# Mutating a nanobody against ribosomal protein uS19

The target was uS19, a protein of the small ribosomal subunit.

Target sequence: MTDDFTYRGKTLEELQDMSHDELAELMDARARRKLERGLRENEEKLLEKLEDKDRVQTHLRGMIVLPEMVGKTIEIYNGQGFEEVDIEEDMIGHYFGEFAKTRKQVSHSAPGLGATRSSKHVPLK

Starting nanobody (VHH) sequence: QLQLVESGGGLVQAGGSMRLSCAASRNIEYNRMGWHRQAPGKQRELVAKILIRTTTYADSVKGRFTISRDNTKNTVYLQMNSLKVEDTAVYYCAAAKLFGKKSYWGQGTQVTVSS

In silico complex, binder last:
Amino acid sequence: MTDDFTYRGKTLEELQDMSHDELAELMDARARRKLERGLRENEEKLLEKLEDKDRVQTHLRGMIVLPEMVGKTIEIYNGQGFEEVDIEEDMIGHYFGEFAKTRKQVSHSAPGLGATRSSKHVPLK
Amino acid sequence: QLQLVESGGGLVQAGGSMRLSCAASRNIEYNRMGWHRQAPGKQRELVAKILIRTTTYADSVKGRFTISRDNTKNTVYLQMNSLKVEDTAVYYCAAAKLFGKKSYWGQGTQVTVSS
């Protein structure tokens, strides 16, 4: 049940009441270091937009998911376009880029027969 | 618990200026901070709020009051200029987490504007 969510013994409401300094003490090493260094100006602008909007676009793949973002929709750039991500409780502490995988499209691939899909199958053992 | 302590209130003549301070017991950088006021016989009303760099003011104080913060001192300020008798009230500092439901309040500081 989503009502039973906890993060290291804290409910969502408790996490949302923490300062970023307090939250950093609960986070793993990557997220902790991010919060201890502080948010950059463009990350702060994202937070300001989210105060007024339920949906924002961003290129900030290195931003972490904060408890206050739960319930927002964030469209995260993946190199080709924006992937829509509905922020949920279990995403807290993860980086935005984890939810919008980088995609590569090779525009110059030969139209020849080698581009067919017969080789996409896993090998038989 | 976050604790908030207001200071800087007192008596001032109409047309004068006054600066209120709100000292927080911990980091408030990403809190929505605000000043509210309650005049005698009236409901408490929002005066100004700030989130990071975004400020909002009640219509009655726009152009006269400025909210600001100094995160190195965990302090929020309200600069009040061109004060009017109707600005007389107890001024309260308030804090909430971004999008949060819980609010913390100071004890208030009296501002009295004499004609």

The site was mostly helical and strongly acidic. Target residues D17, D21, E22, E44, E48, E51 and E68 supplied the charge, while L39, L47 and L50 offered nonpolar surface. Residues were numbered sequentially along each chain, without an antibody numbering scheme. All structures, and every verdict on binding, were computed rather than measured.

## 1. I52T

Binder I52, in CDR2, rested against target E44, L47 and E48. Compared with the starting design, I52T produced looser predicted binding and was dropped. The mutant could not be placed reliably on the target. Threonine, being smaller and more polar, probably covered target L47 less well.

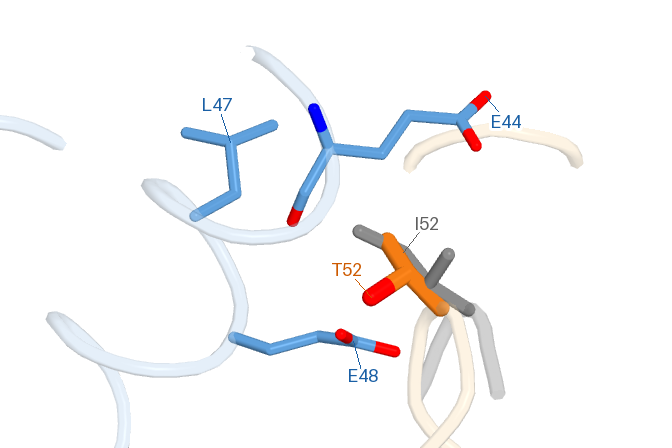
I52T overlaid on the earlier pose, with the old side chain gray, the new one orange, and target E44, L47 and E48 blue. Here and below, any dashes link polar atoms that lie close in one sampled model; only those that persist from model to model count as bonds in the text.

## 2. T54V

Binder T54, in CDR2, hydrogen-bonded through its backbone to target E48. If tested, T54V was expected to come out about level with the current lead, so threonine stayed. Valine lay against E48 without that bond, perhaps trading one modest interaction for another.

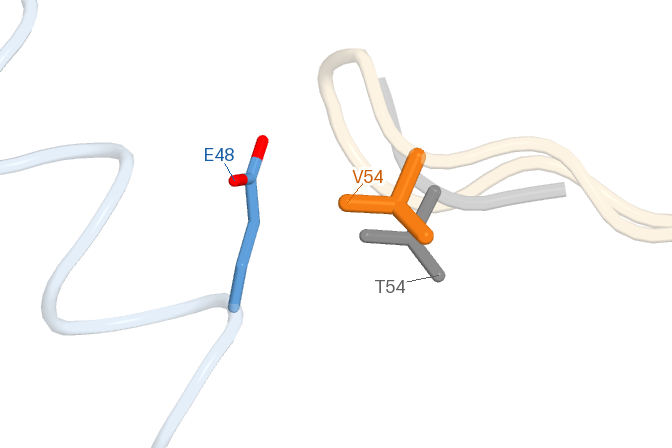
T54V beside target E48.

## 3. R32Y

Binder R32, in CDR1, formed a salt bridge with target E51. Modelling of R32Y gave essentially unaltered binding, and the mutation was not kept. Tyrosine only grazed E51, suggesting that the salt bridge contributed little overall.

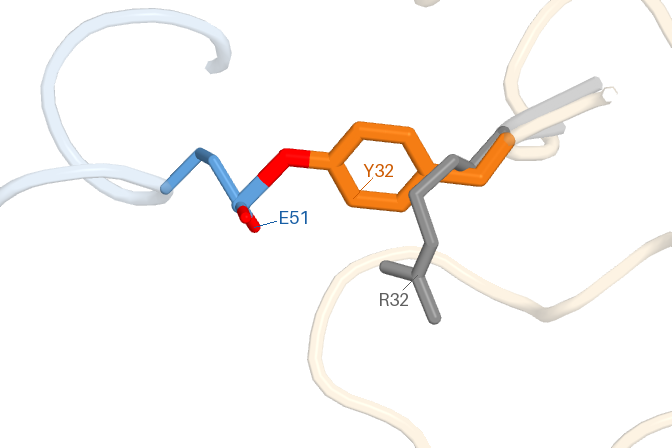
R32Y beside target E51.

## 4. K97G and S103E

In CDR3, binder K97 leaned on target Q16 and D17 and hydrogen-bonded to the M18 backbone, while binder S103 had no lasting contact. Together, K97G and S103E were predicted to be favorable for binding, and this mutant became the current lead.

Neither new residue held a steady contact, and binder L98 lost its packing against target E51, so the contacts did not explain the gain. Glycine may have relaxed the loop, but neither mutation was tried alone.

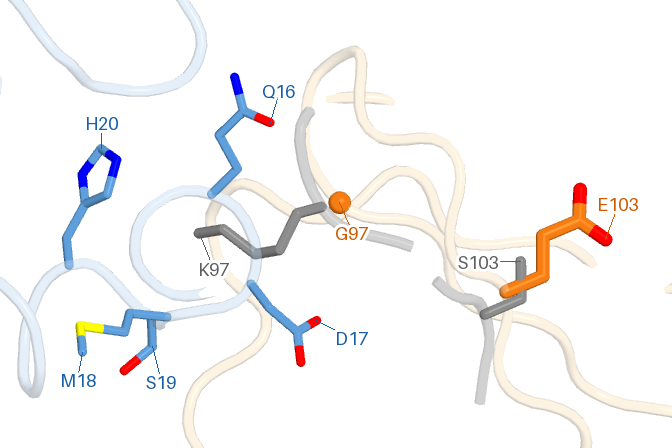
K97G and S103E with target Q16, D17, M18, S19 and H20.

## 5. R32Y, R53N and L98K

Binder R32 paired with target E51. Binder R53, in CDR2, made a salt bridge to target E44 and a backbone hydrogen bond to E48, and binder L98, in CDR3, lay against target L47 and E68. With R32Y, R53N and L98K, the target was predicted to be held far more weakly, and the current lead stood.

No dependable pose emerged. Since R32Y alone had been neutral, suspicion fell on removing a second arginine and on putting a charge beside target L47.

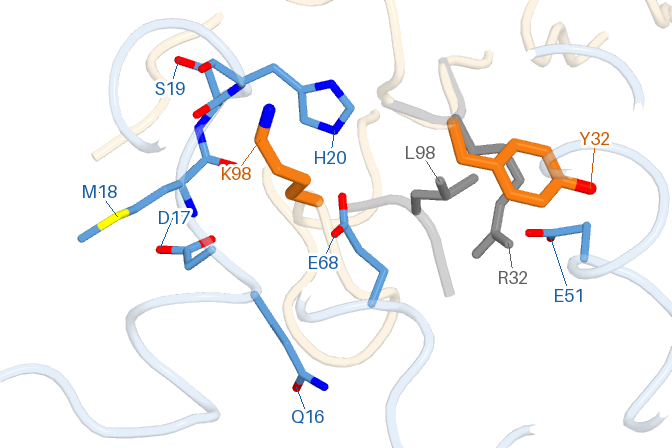
L98K and R32Y overlaid on the earlier pose, with target residues including Q16, D17, E51 and E68.

## 6. E29R

Binder E29, in CDR1, sat near the like charge of target E44. With E29R, the current lead was outperformed as a binder in the prediction, and the mutant replaced it. R29 formed a salt bridge with target E44. Turning repulsion into attraction on this acidic surface was the likely benefit.

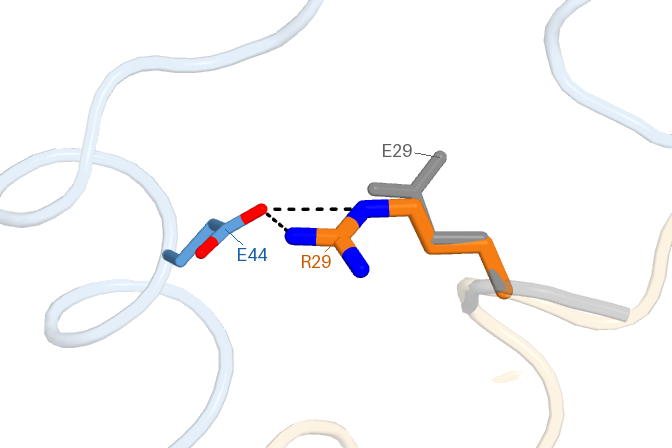
E29R beside target E44.

## 7. Y30A and L98R

Binder Y30, in CDR1, nestled among target H20, L39, E44 and L47 and hydrogen-bonded to E44. Binder L98 touched target L47 and E68. Relative to the current lead, Y30A with L98R produced far looser modelled binding and was discarded.

The binding geometry became uncertain. Both mutations replaced side chains that had covered target L47, so either could have been responsible.

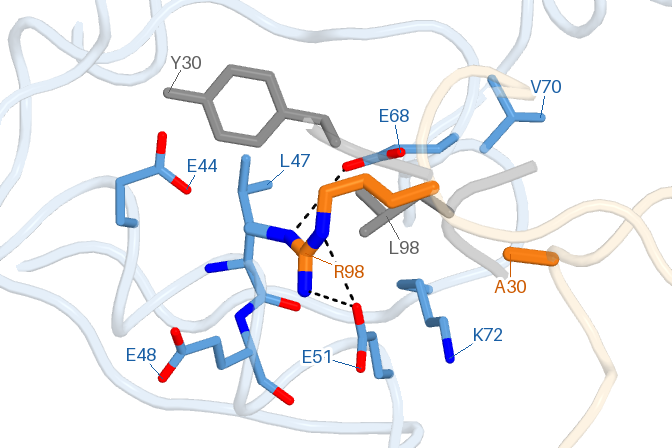
L98R and Y30A with target residues including E44, L47, E51 and E68.

## 8. K49E, L51V and R53H

In CDR2, binder K49 brushed target E51, and binder L51 packed against that same glutamate. Binder R53 held target E44 and E48. The combination of K49E, L51V and R53H was expected to finish behind the current lead and was not kept.

Binder E49 had no stable contact, and V51 only skimmed target E48 and E51. Binder H53 kept the backbone bond to target E48 and met E44 with a hydrogen bond instead of a salt bridge. A more negative loop plausibly suited this acidic helix less well.

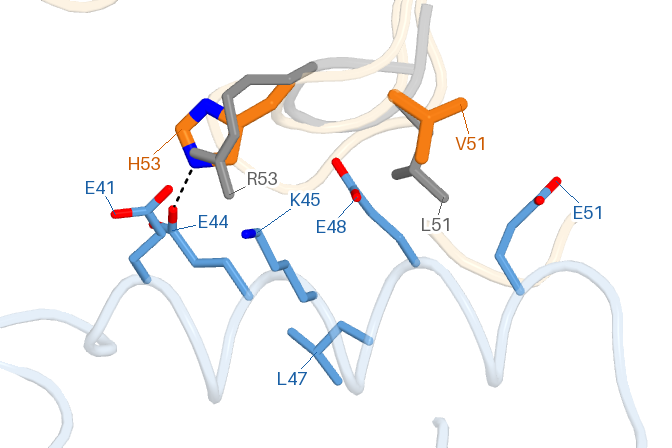
R53H and L51V with target residues including E44, E48 and E51.

## 9. Y30K

The ring of binder Y30 spanned target H20, L39, E44 and L47. The computed result for Y30K was severely impaired binding, and tyrosine stayed. The mutant found no convincing placement. Although its charge complemented the site, flexible lysine probably could not replace a broad aromatic face.

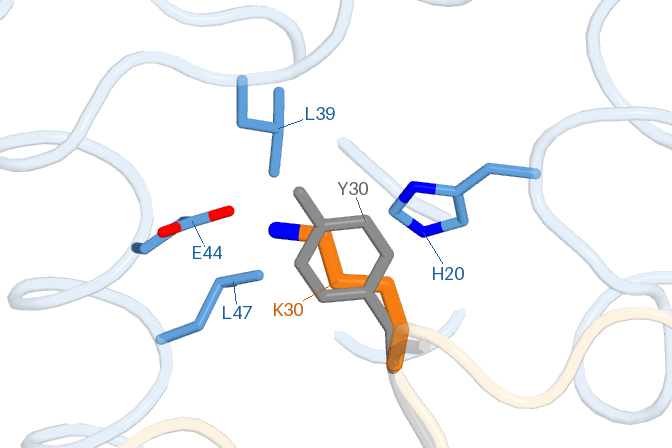
Y30K overlaid on the earlier pose, with target H20, L39, E44 and L47.

## 10. G97L

Binder G97 made only glancing contact with target Q16. G97L was predicted to be unfavorable for binding, so glycine was retained.

Leucine packed against target Q16, D17 and M18. Binder Y30 gained a hydrogen bond to the target L39 backbone, and binder L51 and I52 added interactions with target E48. However, binder Y30 lost its packing against target L47, as did binder L98 against target E68. Bulk here may have shifted the nanobody, exchanging valuable contacts for lesser ones.

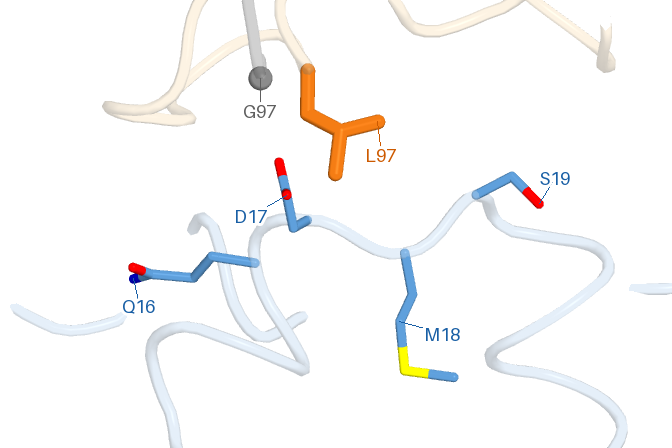
G97L with target Q16, D17, M18 and S19.

## 11. L51V, R53H and F99V

Binder L51 touched target E51, binder R53 bonded to target E44 and E48, and binder F99, in CDR3, lay across target L50, E51, E68 and K72. With L51V, R53H and F99V, the target was expected to be held more tightly. This mutant became the current lead.

Binder V51 still touched target E51, and binder H53 hydrogen-bonded to target E44 and, through its backbone, E48. Binder V99 settled against target Q16 and E68, while binder L98 regained target E51. A smaller residue at 99 may have let CDR3 seat better. Mutant 8 shared two of these mutations but also carried K49E, so the comparison did not isolate F99V.

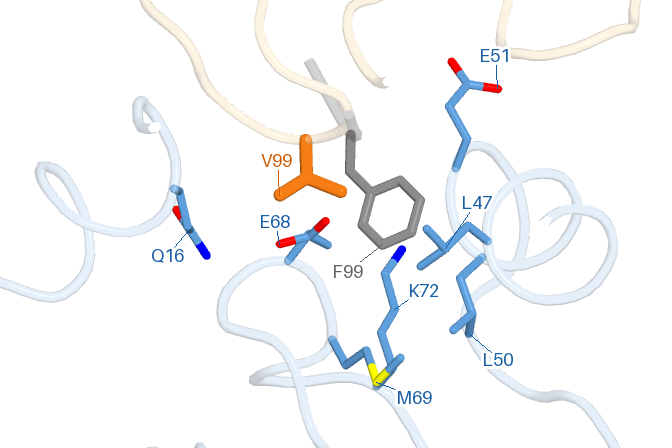
F99V with target residues including Q16, L50, E51, E68 and K72.

## 12. Y30R, G97A and V99P

Binder Y30 occupied the patch around target L39 and L47, binder G97 grazed target Q16, and binder V99 touched target Q16 and E68. Against Y30R, G97A and V99P, the current lead was predicted to remain much the better binder and was kept.

No trustworthy pose was obtained. Losing tyrosine might have been enough, as with Y30K, although alanine and proline could also have constrained CDR3.

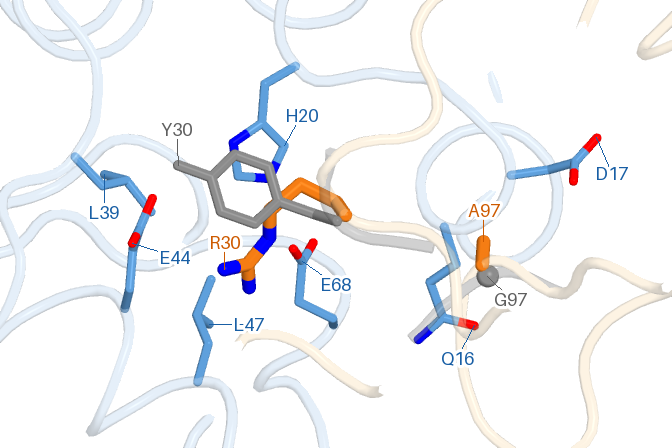
Y30R and G97A overlaid on the earlier pose, with target residues including Q16, H20, L39, E44 and L47.

## 13. R26K

Binder R26, in CDR1, formed salt bridges with target D17 and E22 and hydrogen-bonded to the D17 backbone. Compared with the current lead, R26K produced tighter predicted binding and was carried forward.

Lysine gave up target D17 but both packed against and paired with E22, while binder H53 gained packing against target E48. The slimmer cation may have improved the overall fit, though the contacts offered no clear explanation.

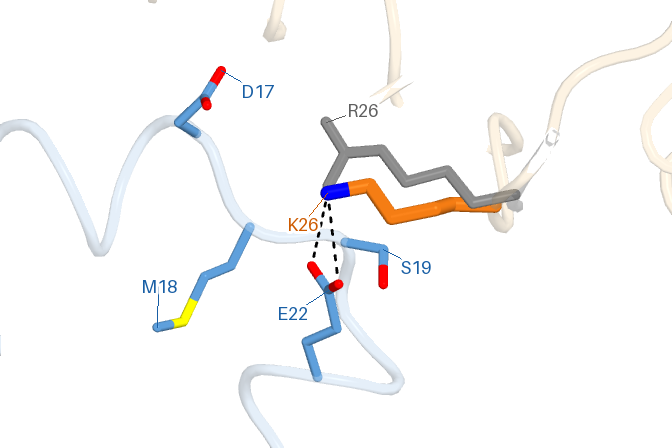
R26K with target D17, M18, S19 and E22.

## 14. V99Y

Binder V99 sat against target Q16 and E68. If tested, V99Y was expected to fall far behind the current lead, so valine stayed.

Tyrosine reached target L50, E51, E68 and K72, as phenylalanine had, and hydrogen-bonded to the L47 backbone. Meanwhile, packing was lost between binder L98 and target E68, and between binder Y104 and target D17. Accommodating the ring and its added hydroxyl probably displaced other parts of CDR3.

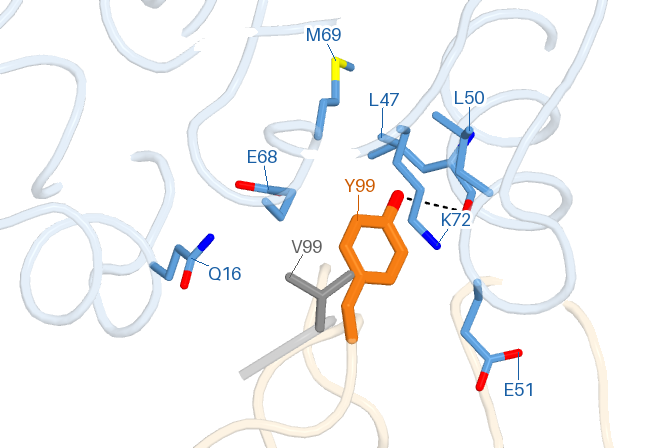
V99Y with target residues including Q16, L47, L50, E51, E68 and K72.

## 15. Y30L

Binder Y30 combined packing against target H20, L39, E44 and L47 with a hydrogen bond to E44. Modelling of Y30L returned greatly impaired binding, and it was set aside. The mutant had no well-defined pose. Hydrophobicity alone seemed insufficient, pointing to a need for tyrosine's ring, its hydroxyl or both.

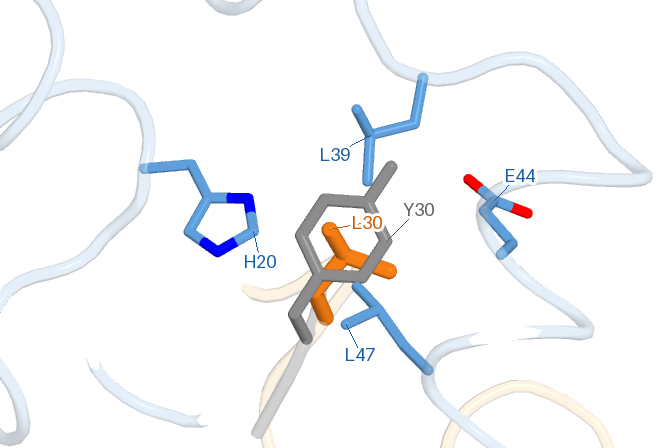
Y30L with target H20, L39, E44 and L47.

## 16. H53I

Binder H53 hydrogen-bonded to target E44 and engaged E48 through packing and a backbone bond. H53I was computed to be unfavorable for binding and was not adopted.

Isoleucine made only faint contact with target K45 and E48, although binder T54 gained a hydrogen bond to E48. The position appeared to prefer a side chain able to bond with target E44, as arginine and histidine both had.

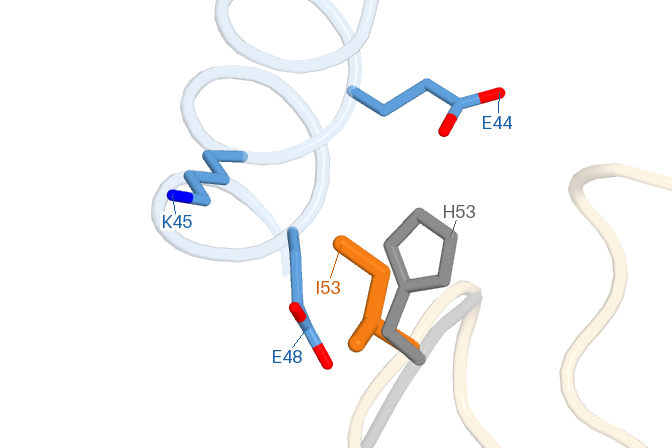
H53I with target E44, K45 and E48.

## 17. I52A and L98F

Binder I52 covered target E44, L47 and E48, and binder L98 covered target L47, E51 and E68. With I52A and L98F, the predicted hold on the target was much weaker, and neither was kept.

The complex could not be modelled with confidence. Alanine may have left a gap beside target L47, or phenylalanine may have crowded it.

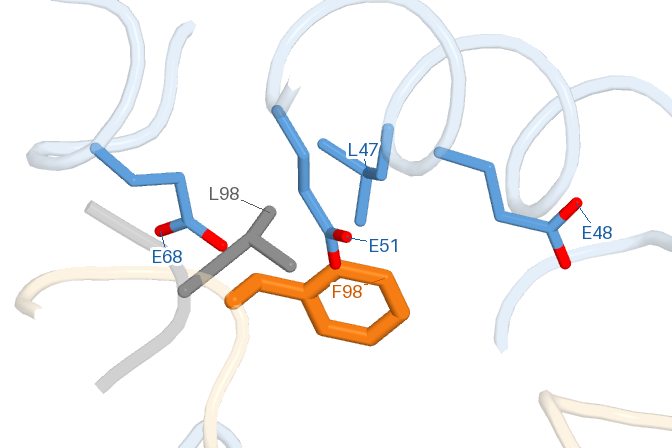
L98F with target L47, E48, E51 and E68.

## 18. I52F, H53S and Y104K

Binder I52 and H53 together gripped target E44, L47 and E48. Binder Y104, in CDR3, packed against and hydrogen-bonded to target D17. Set against I52F, H53S and Y104K, the current lead was by far the better predicted binder and was retained.

The mutant's placement was unresolved. Crowding at binder position 52 and lost hydrogen bonds at 53 and 104 were plausible causes that could not be separated.

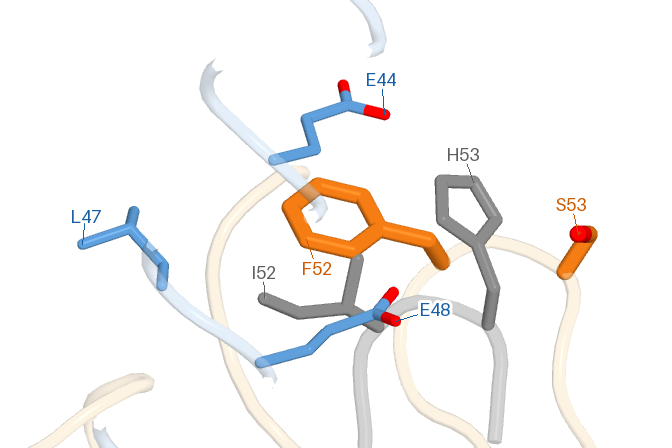
I52F and H53S with target E44, L47 and E48.

## The final design

Mutant 13 was the best overall, carrying R26K, E29R, L51V, R53H, K97G, F99V and S103E. It was predicted to bind far better than the starting nanobody, with moderate confidence in the modelled interface.

Final sequence: QLQLVESGGGLVQAGGSMRLSCAASKNIRYNRMGWHRQAPGKQRELVAKIVIHTTTYADSVKGRFTISRDNTKNTVYLQMNSLKVEDTAVYYCAAAGLVGKKEYWGQGTQVTVSS

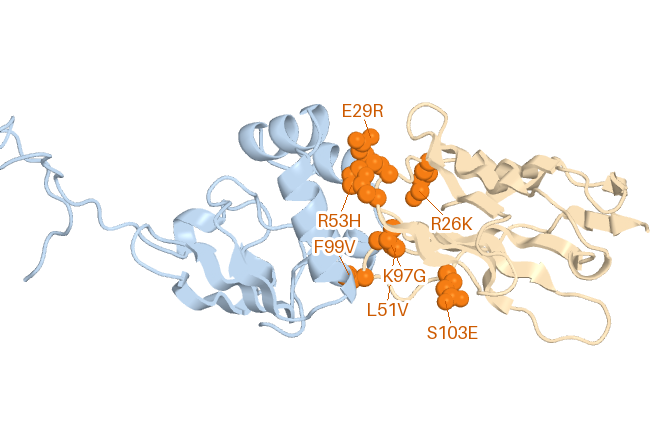
The whole final complex, with the target pale blue, the binder pale orange and side chains that differ from the start as orange spheres.

## What the target wants from a binder

The predictions favored a core of binder Y30, I52 and L98 around target L47. Tyrosine at 30 had the strongest support, since every mutant lacking it fared far worse. Isoleucine was preferred to threonine at 52. Leucine at 98 also looked worth keeping, although it was only ever changed alongside other residues.

Around that core, the predictions favored partners for the target's acids: lysine at binder position 26 facing target E22, and a hydrogen-bond donor such as histidine at 53 facing target E44. Arginine beat glutamate at binder position 29, but its salt bridge was not among the final contacts, so relief of repulsion may have mattered most. Binder N27 and Y104 hydrogen-bonded to target D21 and D17 respectively, though neither was tested alone, and binder positions 32 and 54 each tolerated a substitution.

In CDR3, the favored designs had small residues on either side of L98, with glycine at 97 and valine at 99. The predictions argued against bulk at those two positions even when it added contacts, against acidic side chains close to the target's glutamates, and against shrinking or charging the nonpolar core.